User: The target is the Activator of Hsp90 ATPase homologue 1/2-like C-terminal domain-containing protein from Bacillales.

Target sequence: MNRSRQFDKLLEGGTQKSKPVGLTAAAGYQIGVRRTVPLSPEEAWRLLVSPEGKKLWIGKACGLELEPGQCFASDEGITGELRIVKPMEQLRMKWQRAEWKQPSTLQIRILPTAQGKATISFHQEKLEDQTAREAMKNHWEEALTMLKELAGRP

Starting nanobody, numbered sequentially: EVQLVESGGGLVQPGGSLTLSCAASGFTIGEYFNAWYRQAPGKKRELVAGIGFSGKPRYMDSVKGRFTISRDNAKNSVYLQMNSLRAEDTAVYYCATELLIESGGRWKLEDLWGQGTLVTVSS

Here is the predicted structure of the unmutated complex.
């Protein structure tokens, strides 16, 4: 997916600055959001892969094994395929809503902090347009809020 | 149907002890943040103690060292052991949990509260 012309339209309308045209399809539209939780990296991993945590990044899906190559489908219509599974560090997957033409790439990382806590980071790319980008940004921000609440309020 | 039911309240003398129990039904209590709140007459409801996913307890300053929150996953219950009780601890105590509830194709956190149990600390 080419990065379309999502640049500031004011630059097109009143500026001499040229804009990148035809951004590479490898990245497409993308977003990243993150939140520090009051958990160690090991605890954050256990939360992410728990039944409750999985509801937040996949939805309701029976019997999901965390193996590279494992495909999944949720009752909410999310489909995908796990690509990288690194305990306490990283999940990377194809991730697609039912109405999308092509899958996105979703990456969830656990990043240790100096205080022994963890930052959970969602990064998603290959989103088809700006509308999908904004919807997914809001979606993952809500997921992070709920993950922090499940973790407990320090 | 999900439910929290508190028990164990009553009348106790200053310096005494009580154990409050909170039994959950319809969901697994250990997967969530569980808390005890209290509300004294004329005051706002305040968080007393909480126990989260990690199992690490937290307490408001005025009860540290006197109260202990614990969770028994086999009995699907949360407890508040209250020692060295003071008149200021008189309140209705509530058990609460935040649950993931599916609504309209989305998962949301919603508060679930018990009905409360009265603790009176009086000579």
């Amino acid at each position: 997916m080419n990065r379309s012309r999502q640049f500031d339209k004011l630059l097109e309308g009143g500026t001499q600055k040229s804009k990148p045209v035809g951004l590479t399809a490898a990245a497409g539209y993308q977003i990243g959001v993150r939140r520090t939780v009051p958990l160690s990296p090991e605890e954050a991993w256990r939360l992410l892969v728990s039944p409750e945590g999985k509801k937040l990044w996949i939805g309701k899906a029976c019997g999901l094994e965390l193996e590279p190559g494992q495909c999944f489908a949720s009752d909410e219509g999310i489909t995908g395929e796990l690509r990288i599974v690194k305990p306490m560090e990283q999940l990377r997957m194809k991730w697609q809503r039912a109405e999308w033409k092509q899958p996105s790439t979703l990456q969830i990382r656990i990043l240790p902090t100096a205080q022994g806590k963890a930052t959970i980071s969602f990064h998603q790319e290959k989103l088809e347009d700006q509308t999908a980008r904004e919807a997914m940004k809001n979606h993952w921000e809500e997921a992070l809020t709920m993950l922090k609440e499940l973790a407990g309020r320090p | 149907e999900v439910q929290l039911v508190e028990s164990g309240g009553g009348l106790v003398q200053p310096g005494g002890s009580l154990t409050l129990s909170c039994a959950a039904s319809g969901f697994t209590i250990g997967e969530y943040f569980n808390a005890w709140y209290r509300q004294a007459p004329g005051k706002k409801r305040e968080l007393v103690a909480g126990i989260g996913f990690s199992g690490k307890p937290r307490y408001m300053d005025s009860v540290k060292g006197r109260f202990t929150i614990s969770r028994d996953n086999a009995k699907n219950s949360v407890y508040l052991q209250m020692n060295s009780l003071r008149a200021e601890d008189t309140a209705v105590y509530y058990c609460a949990t935040e649950l993931l509830i599916e609504s309209g194709g989305r998962w949301k956190l919603e508060d679930l509260w018990g009905q409360g149990t009265l603790v009176t600390v009086s000579s």

Reply: Every structure and binding outcome here is computed rather than measured.

User: What does mutating the binder's phenylalanine 33 to tyrosine do?

Reply: It is predicted to be helpful, and becomes the running best. The starting nanobody has no reliable pose, whereas Tyr33, in CDR1, rests against target Gly152 and Arg153. The added hydroxyl may suit this polar end of the target chain.

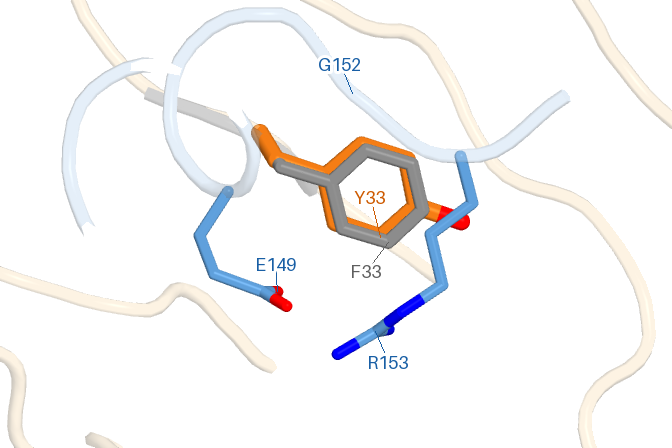
Phenylalanine 33 to tyrosine, with the old side chain gray, the new one orange, and target Glu149, Gly152 and Arg153 blue. In every panel, a dashed line is a polar contact in that particular model; the description keeps to bonds found in a majority of the models.

User: What about serine 54 to threonine, proline 57 to threonine and glutamate 102 to arginine?

Reply: This variant is predicted to bind far more tightly and is carried forward. In CDR2, Thr54 packs against target Glu43, which serine only grazed, and Thr57 brushes target Pro154. In CDR3, Arg102 forms a salt bridge with target Glu142, where glutamate had no lasting partner. The pose also shifts, separating binder Glu31 from the like-charged target Glu52. No single mutation can take the credit.

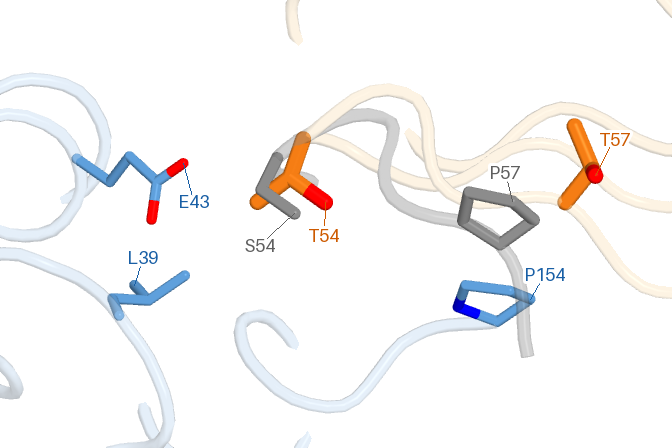
Serine 54 to threonine and proline 57 to threonine, with target Leu39, Glu43 and Pro154.

User: And phenylalanine 53 to valine?

Reply: It is predicted to be very harmful, so the running best stands. Binder Phe53 lies against target Arg46 and Leu47, with a backbone hydrogen bond to Arg46. Valine merely skims target Ser50, and is probably too short to cover that patch.

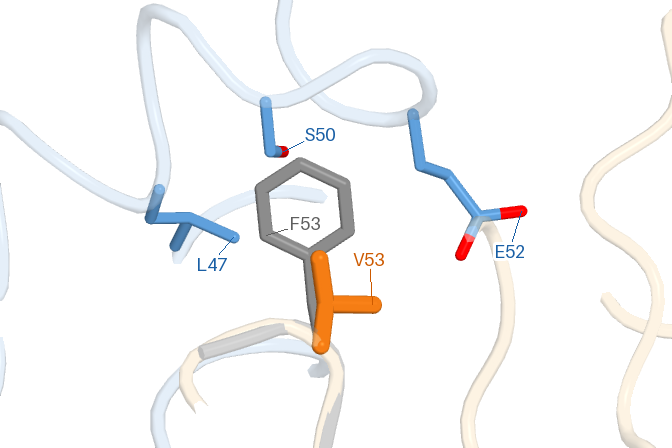
Phenylalanine 53 to valine, the old binder overlaid on the new pose, with target Leu47, Ser50 and Glu52.

User: How do arginine 58 to tyrosine, arginine 106 to lysine and leucine 109 to aspartate fare?

Reply: The variant is predicted to bind far more weakly and is dropped. It has no dependable pose. Previously, binder Arg58 touched target Pro154 and binder Leu109 touched target Met146. A charge beside that greasy methionine may be costly, though it isn't tested alone.

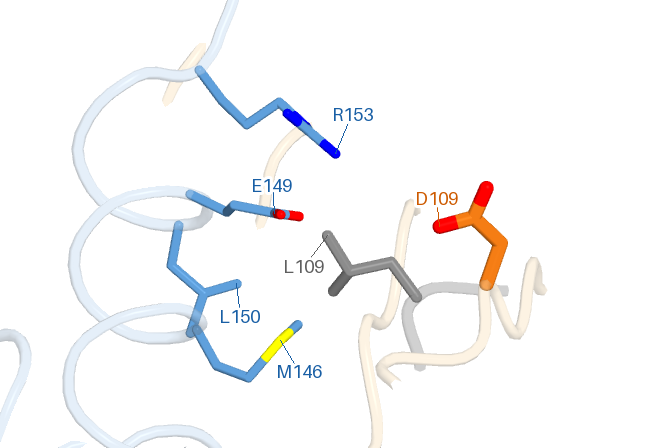
Leucine 109 to aspartate, overlaid on the earlier pose, with target Met146, Glu149, Leu150 and Arg153.

User: What about glycine 50 to asparagine with lysine 56 to valine?

Reply: This CDR2 pair is predicted to be very harmful, and neither is kept. Position 50 still only grazes target Pro154, while valine loses lysine's packing there, perhaps for lack of reach. Binder Phe53 also loses its hydrogen bond.

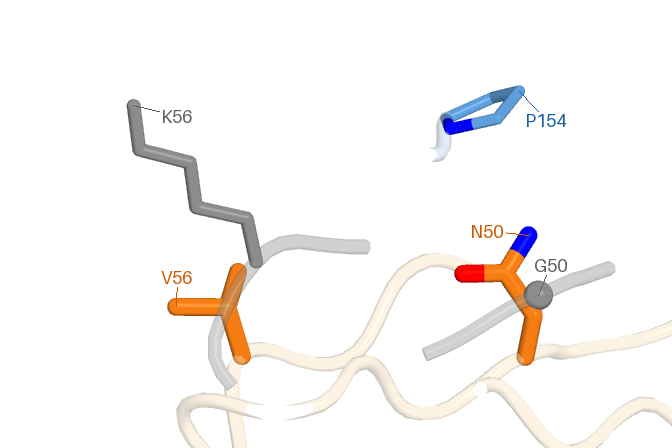
Lysine 56 to valine and glycine 50 to asparagine, with target Pro154.

User: And lysine 56 to arginine with arginine 102 to tyrosine?

Reply: Together they are predicted to be harmless, leaving the running best unchanged. Arg56 stays on target Pro154 and adds a salt bridge to target Glu43. Tyr102 trades the bridge to target Glu142 for packing on target Glu76, and binder Trp107 changes partners. Gains and losses may cancel.

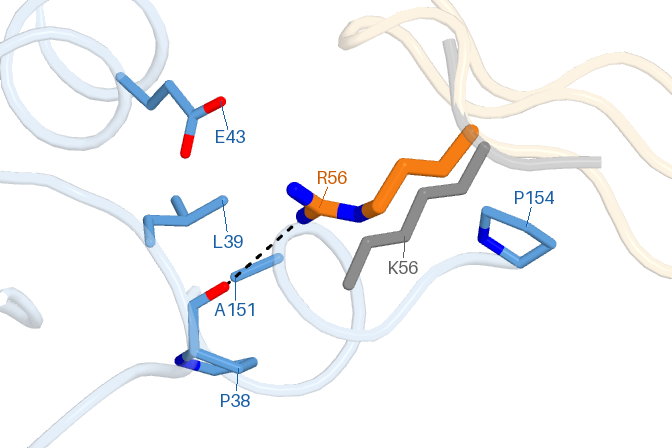
Lysine 56 to arginine, with target Leu39, Glu43 and Pro154.

User: What happens with phenylalanine 53 to glutamine and arginine 102 to histidine?

Reply: Predicted binding is far weaker, so both are discarded. No trustworthy pose emerges. The ring that met target Arg46 and Leu47 is gone, as is the arginine that paired with target Glu142. The earlier valine result suggests the ring matters more.

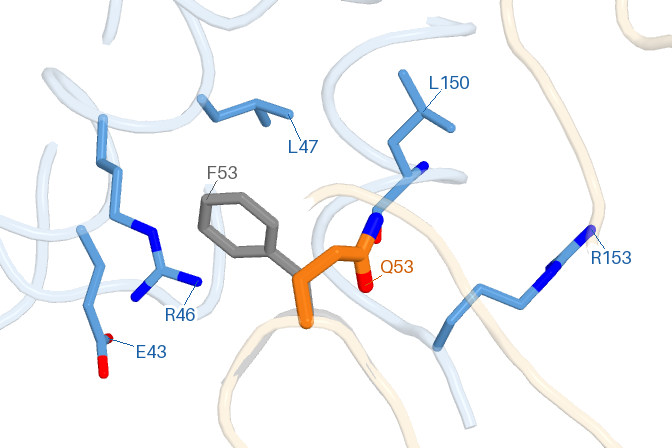
Phenylalanine 53 to glutamine, overlaid on the earlier pose, with target Glu43, Arg46 and Leu47.

User: How about glutamate 98 to aspartate with arginine 102 to lysine?

Reply: They are predicted to be harmful and are not kept. Asp98 retains the salt bridge to target Arg153, but Lys102 leaves target Glu142 for Glu76. Binder Leu100 and Trp107 both lose target Met146, so preserving charge apparently doesn't preserve CDR3's fit.

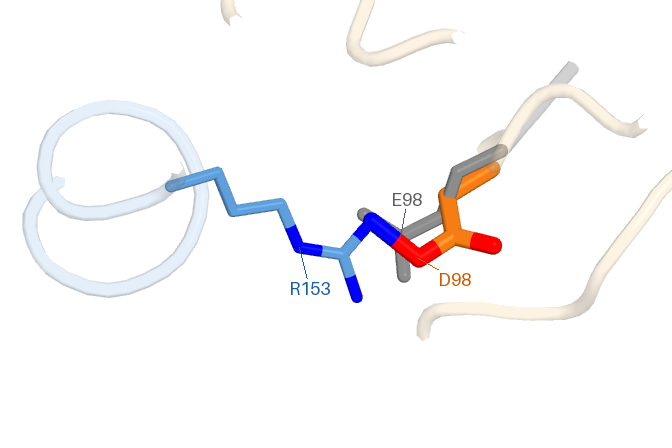
Glutamate 98 to aspartate, with target Arg153.

User: And arginine 58 to valine?

Reply: This variant is predicted to bind more weakly, so arginine stays. Both side chains contact target Pro154, but binder Phe53, Arg102 and Trp107 lose polar bonds while others form. The cost may come from that wider rearrangement.

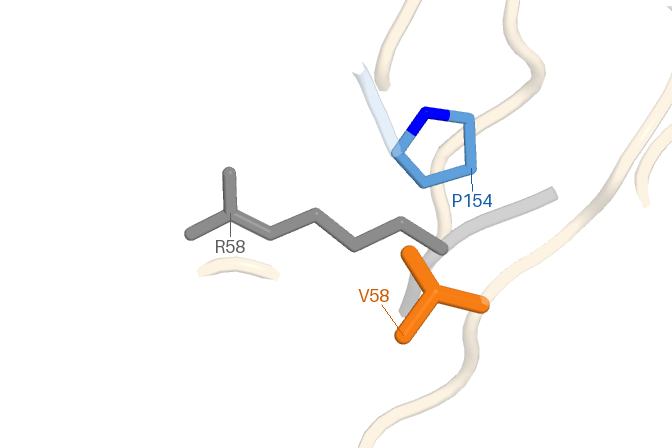
Arginine 58 to valine, with target Pro154.

User: What about threonine 54 to serine, glutamate 98 to aspartate and tryptophan 107 to arginine?

Reply: The combination is predicted to be very harmful and is set aside. Binder Trp107 had covered target Lys55, Leu56, Glu142 and Met146. In a different pose, Arg107 pairs with target Glu149, Asp98 abandons target Arg153 for Lys55 and Lys60, and Ser54 leaves target Glu43. Losing the broad ring may unseat CDR3, but the mutations aren't separated.

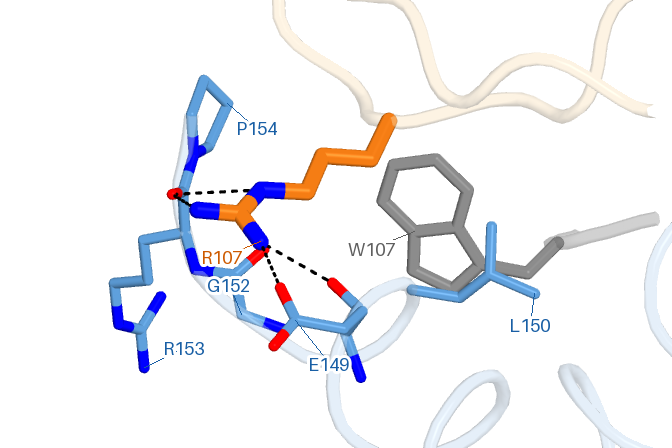
Tryptophan 107 to arginine, the old binder overlaid on the new pose, with target Glu149, Leu150, Gly152 and Arg153.

User: What does tyrosine 32 to phenylalanine do?

Reply: The nanobody is predicted to bind far more weakly, so tyrosine remains. Either ring sits against target Glu52, so local contacts don't explain the drop. Elsewhere, binder Phe53 loses its bond to target Arg46, and binder Arg102 and Trp107 lose theirs to target Glu142.

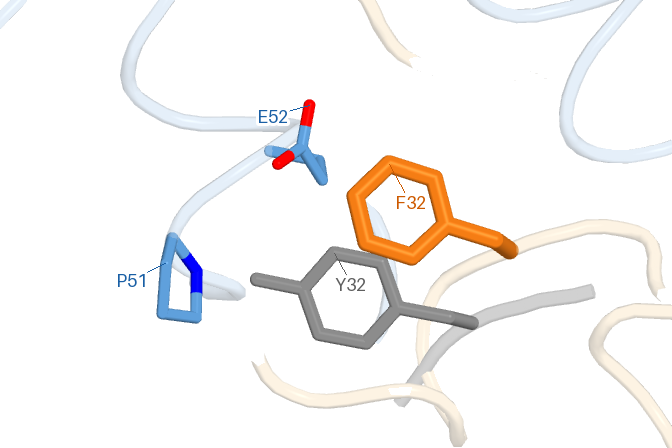
Tyrosine 32 to phenylalanine, with target Pro51 and Glu52.

User: And glutamate 31 to aspartate with aspartate 111 to leucine?

Reply: This pair is predicted to be helpful and gives the new running best. Position 31 keeps its packing on target Pro51, position 111 has no stable contact either way, and binder Phe53 gains target Leu39. Shedding a negative charge might suit this glutamate-rich site, but the contacts explain little.

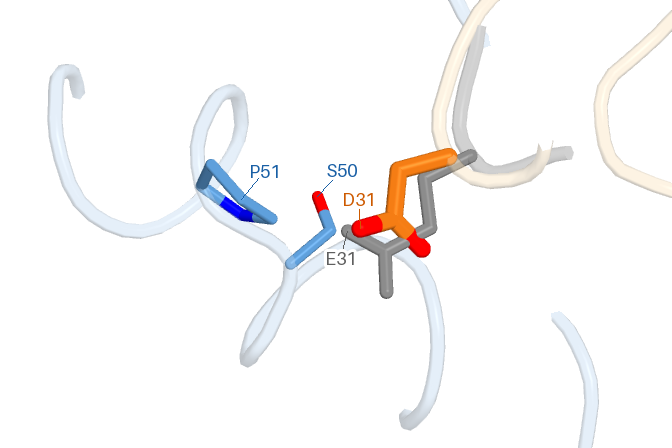
Glutamate 31 to aspartate, with target Ser50 and Pro51.

User: How do phenylalanine 53 to tyrosine and leucine 109 to tyrosine fare?

Reply: They are predicted to be harmful and are left behind. Tyr53 keeps the ring's packing but hydrogen-bonds to the backbone of target Glu43 and Leu47, losing the Arg46 bond. Tyr109 swaps target Glu149 for Met146. Binder Thr54, Glu98 and Leu100 each lose packing, suggesting the extra bulk fits poorly.

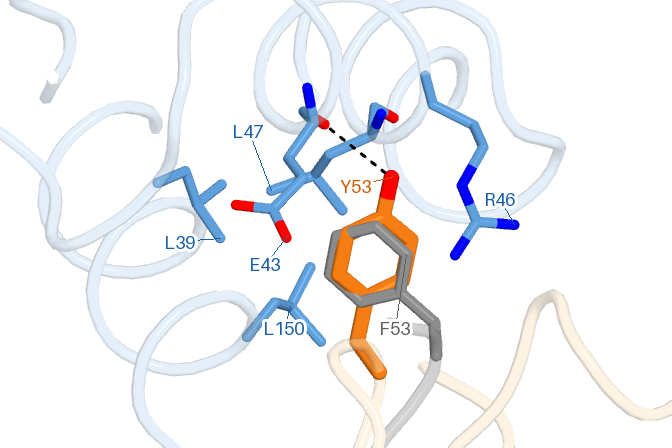
Phenylalanine 53 to tyrosine, with target Leu39, Glu43, Arg46 and Leu47.

User: What about arginine 106 to serine?

Reply: It is predicted to be harmless, and the running best holds. Both residues only brush target Glu142, so this side chain probably contributes little.

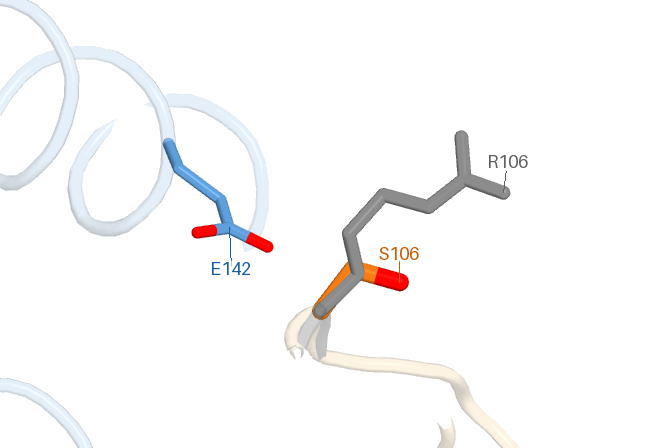
Arginine 106 to serine, with target Glu142.

User: And threonine 57 to isoleucine with arginine 102 to lysine?

Reply: Predicted binding is about the same, so neither is adopted. Position 57 still grazes target Pro154. Lys102 loses the salt bridge to target Glu142, and binder Trp107 loses target Glu142 and Met146. The contacts don't show why this costs so little.

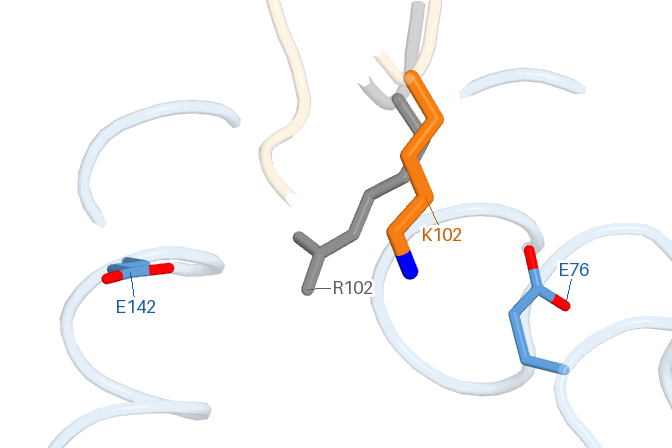
Arginine 102 to lysine, with target Glu76 and Glu142.

User: Which design is best overall, and what does this target want?

Reply: The best carries Asp31, Tyr33, Thr54, Thr57, Arg102 and Leu111, and is predicted to bind far more tightly than the start, with a confidently modelled interface.

Its sequence: EVQLVESGGGLVQPGGSLTLSCAASGFTIGDYYNAWYRQAPGKKRELVAGIGFTGKTRYMDSVKGRFTISRDNAKNSVYLQMNSLRAEDTAVYYCATELLIRSGGRWKLELLWGQGTLVTVSS

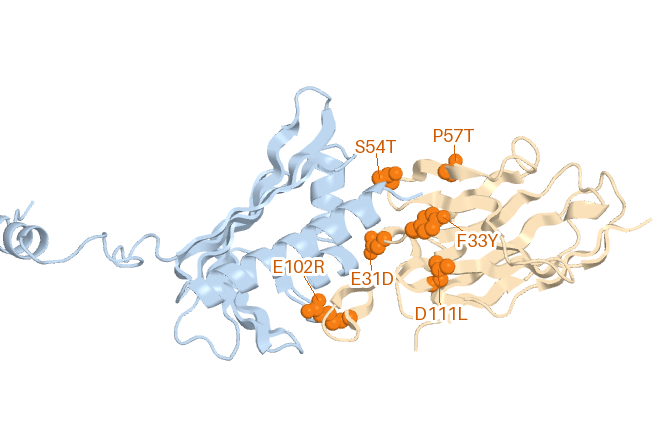
The final complex, with the target pale blue, the binder pale orange, and side chains that differ from the start as orange spheres.

The predictions favor a binder built around aromatic contacts: Phe53 on target Leu39, Arg46 and Leu47, Tyr32 on target Glu52, and Tyr33 on target Arg153 and Pro154. Long basic side chains at binder positions 56 and 58 also appear to suit that end of the target.

In CDR3, on less direct evidence, they favor hydrophobic Leu100, Trp107 and Leu109 across target Leu56, Met146 and Leu150, and Glu98 paired with target Arg153. Binder Arg102 bridges to target Glu142 but is sometimes replaceable, and positions 57 and 106 look tolerant.

They disfavor valine at binder position 53 or 58 and removing Tyr32's hydroxyl. Aspartate or tyrosine at 109 and arginine at 107 also look risky, though each appears only alongside other mutations.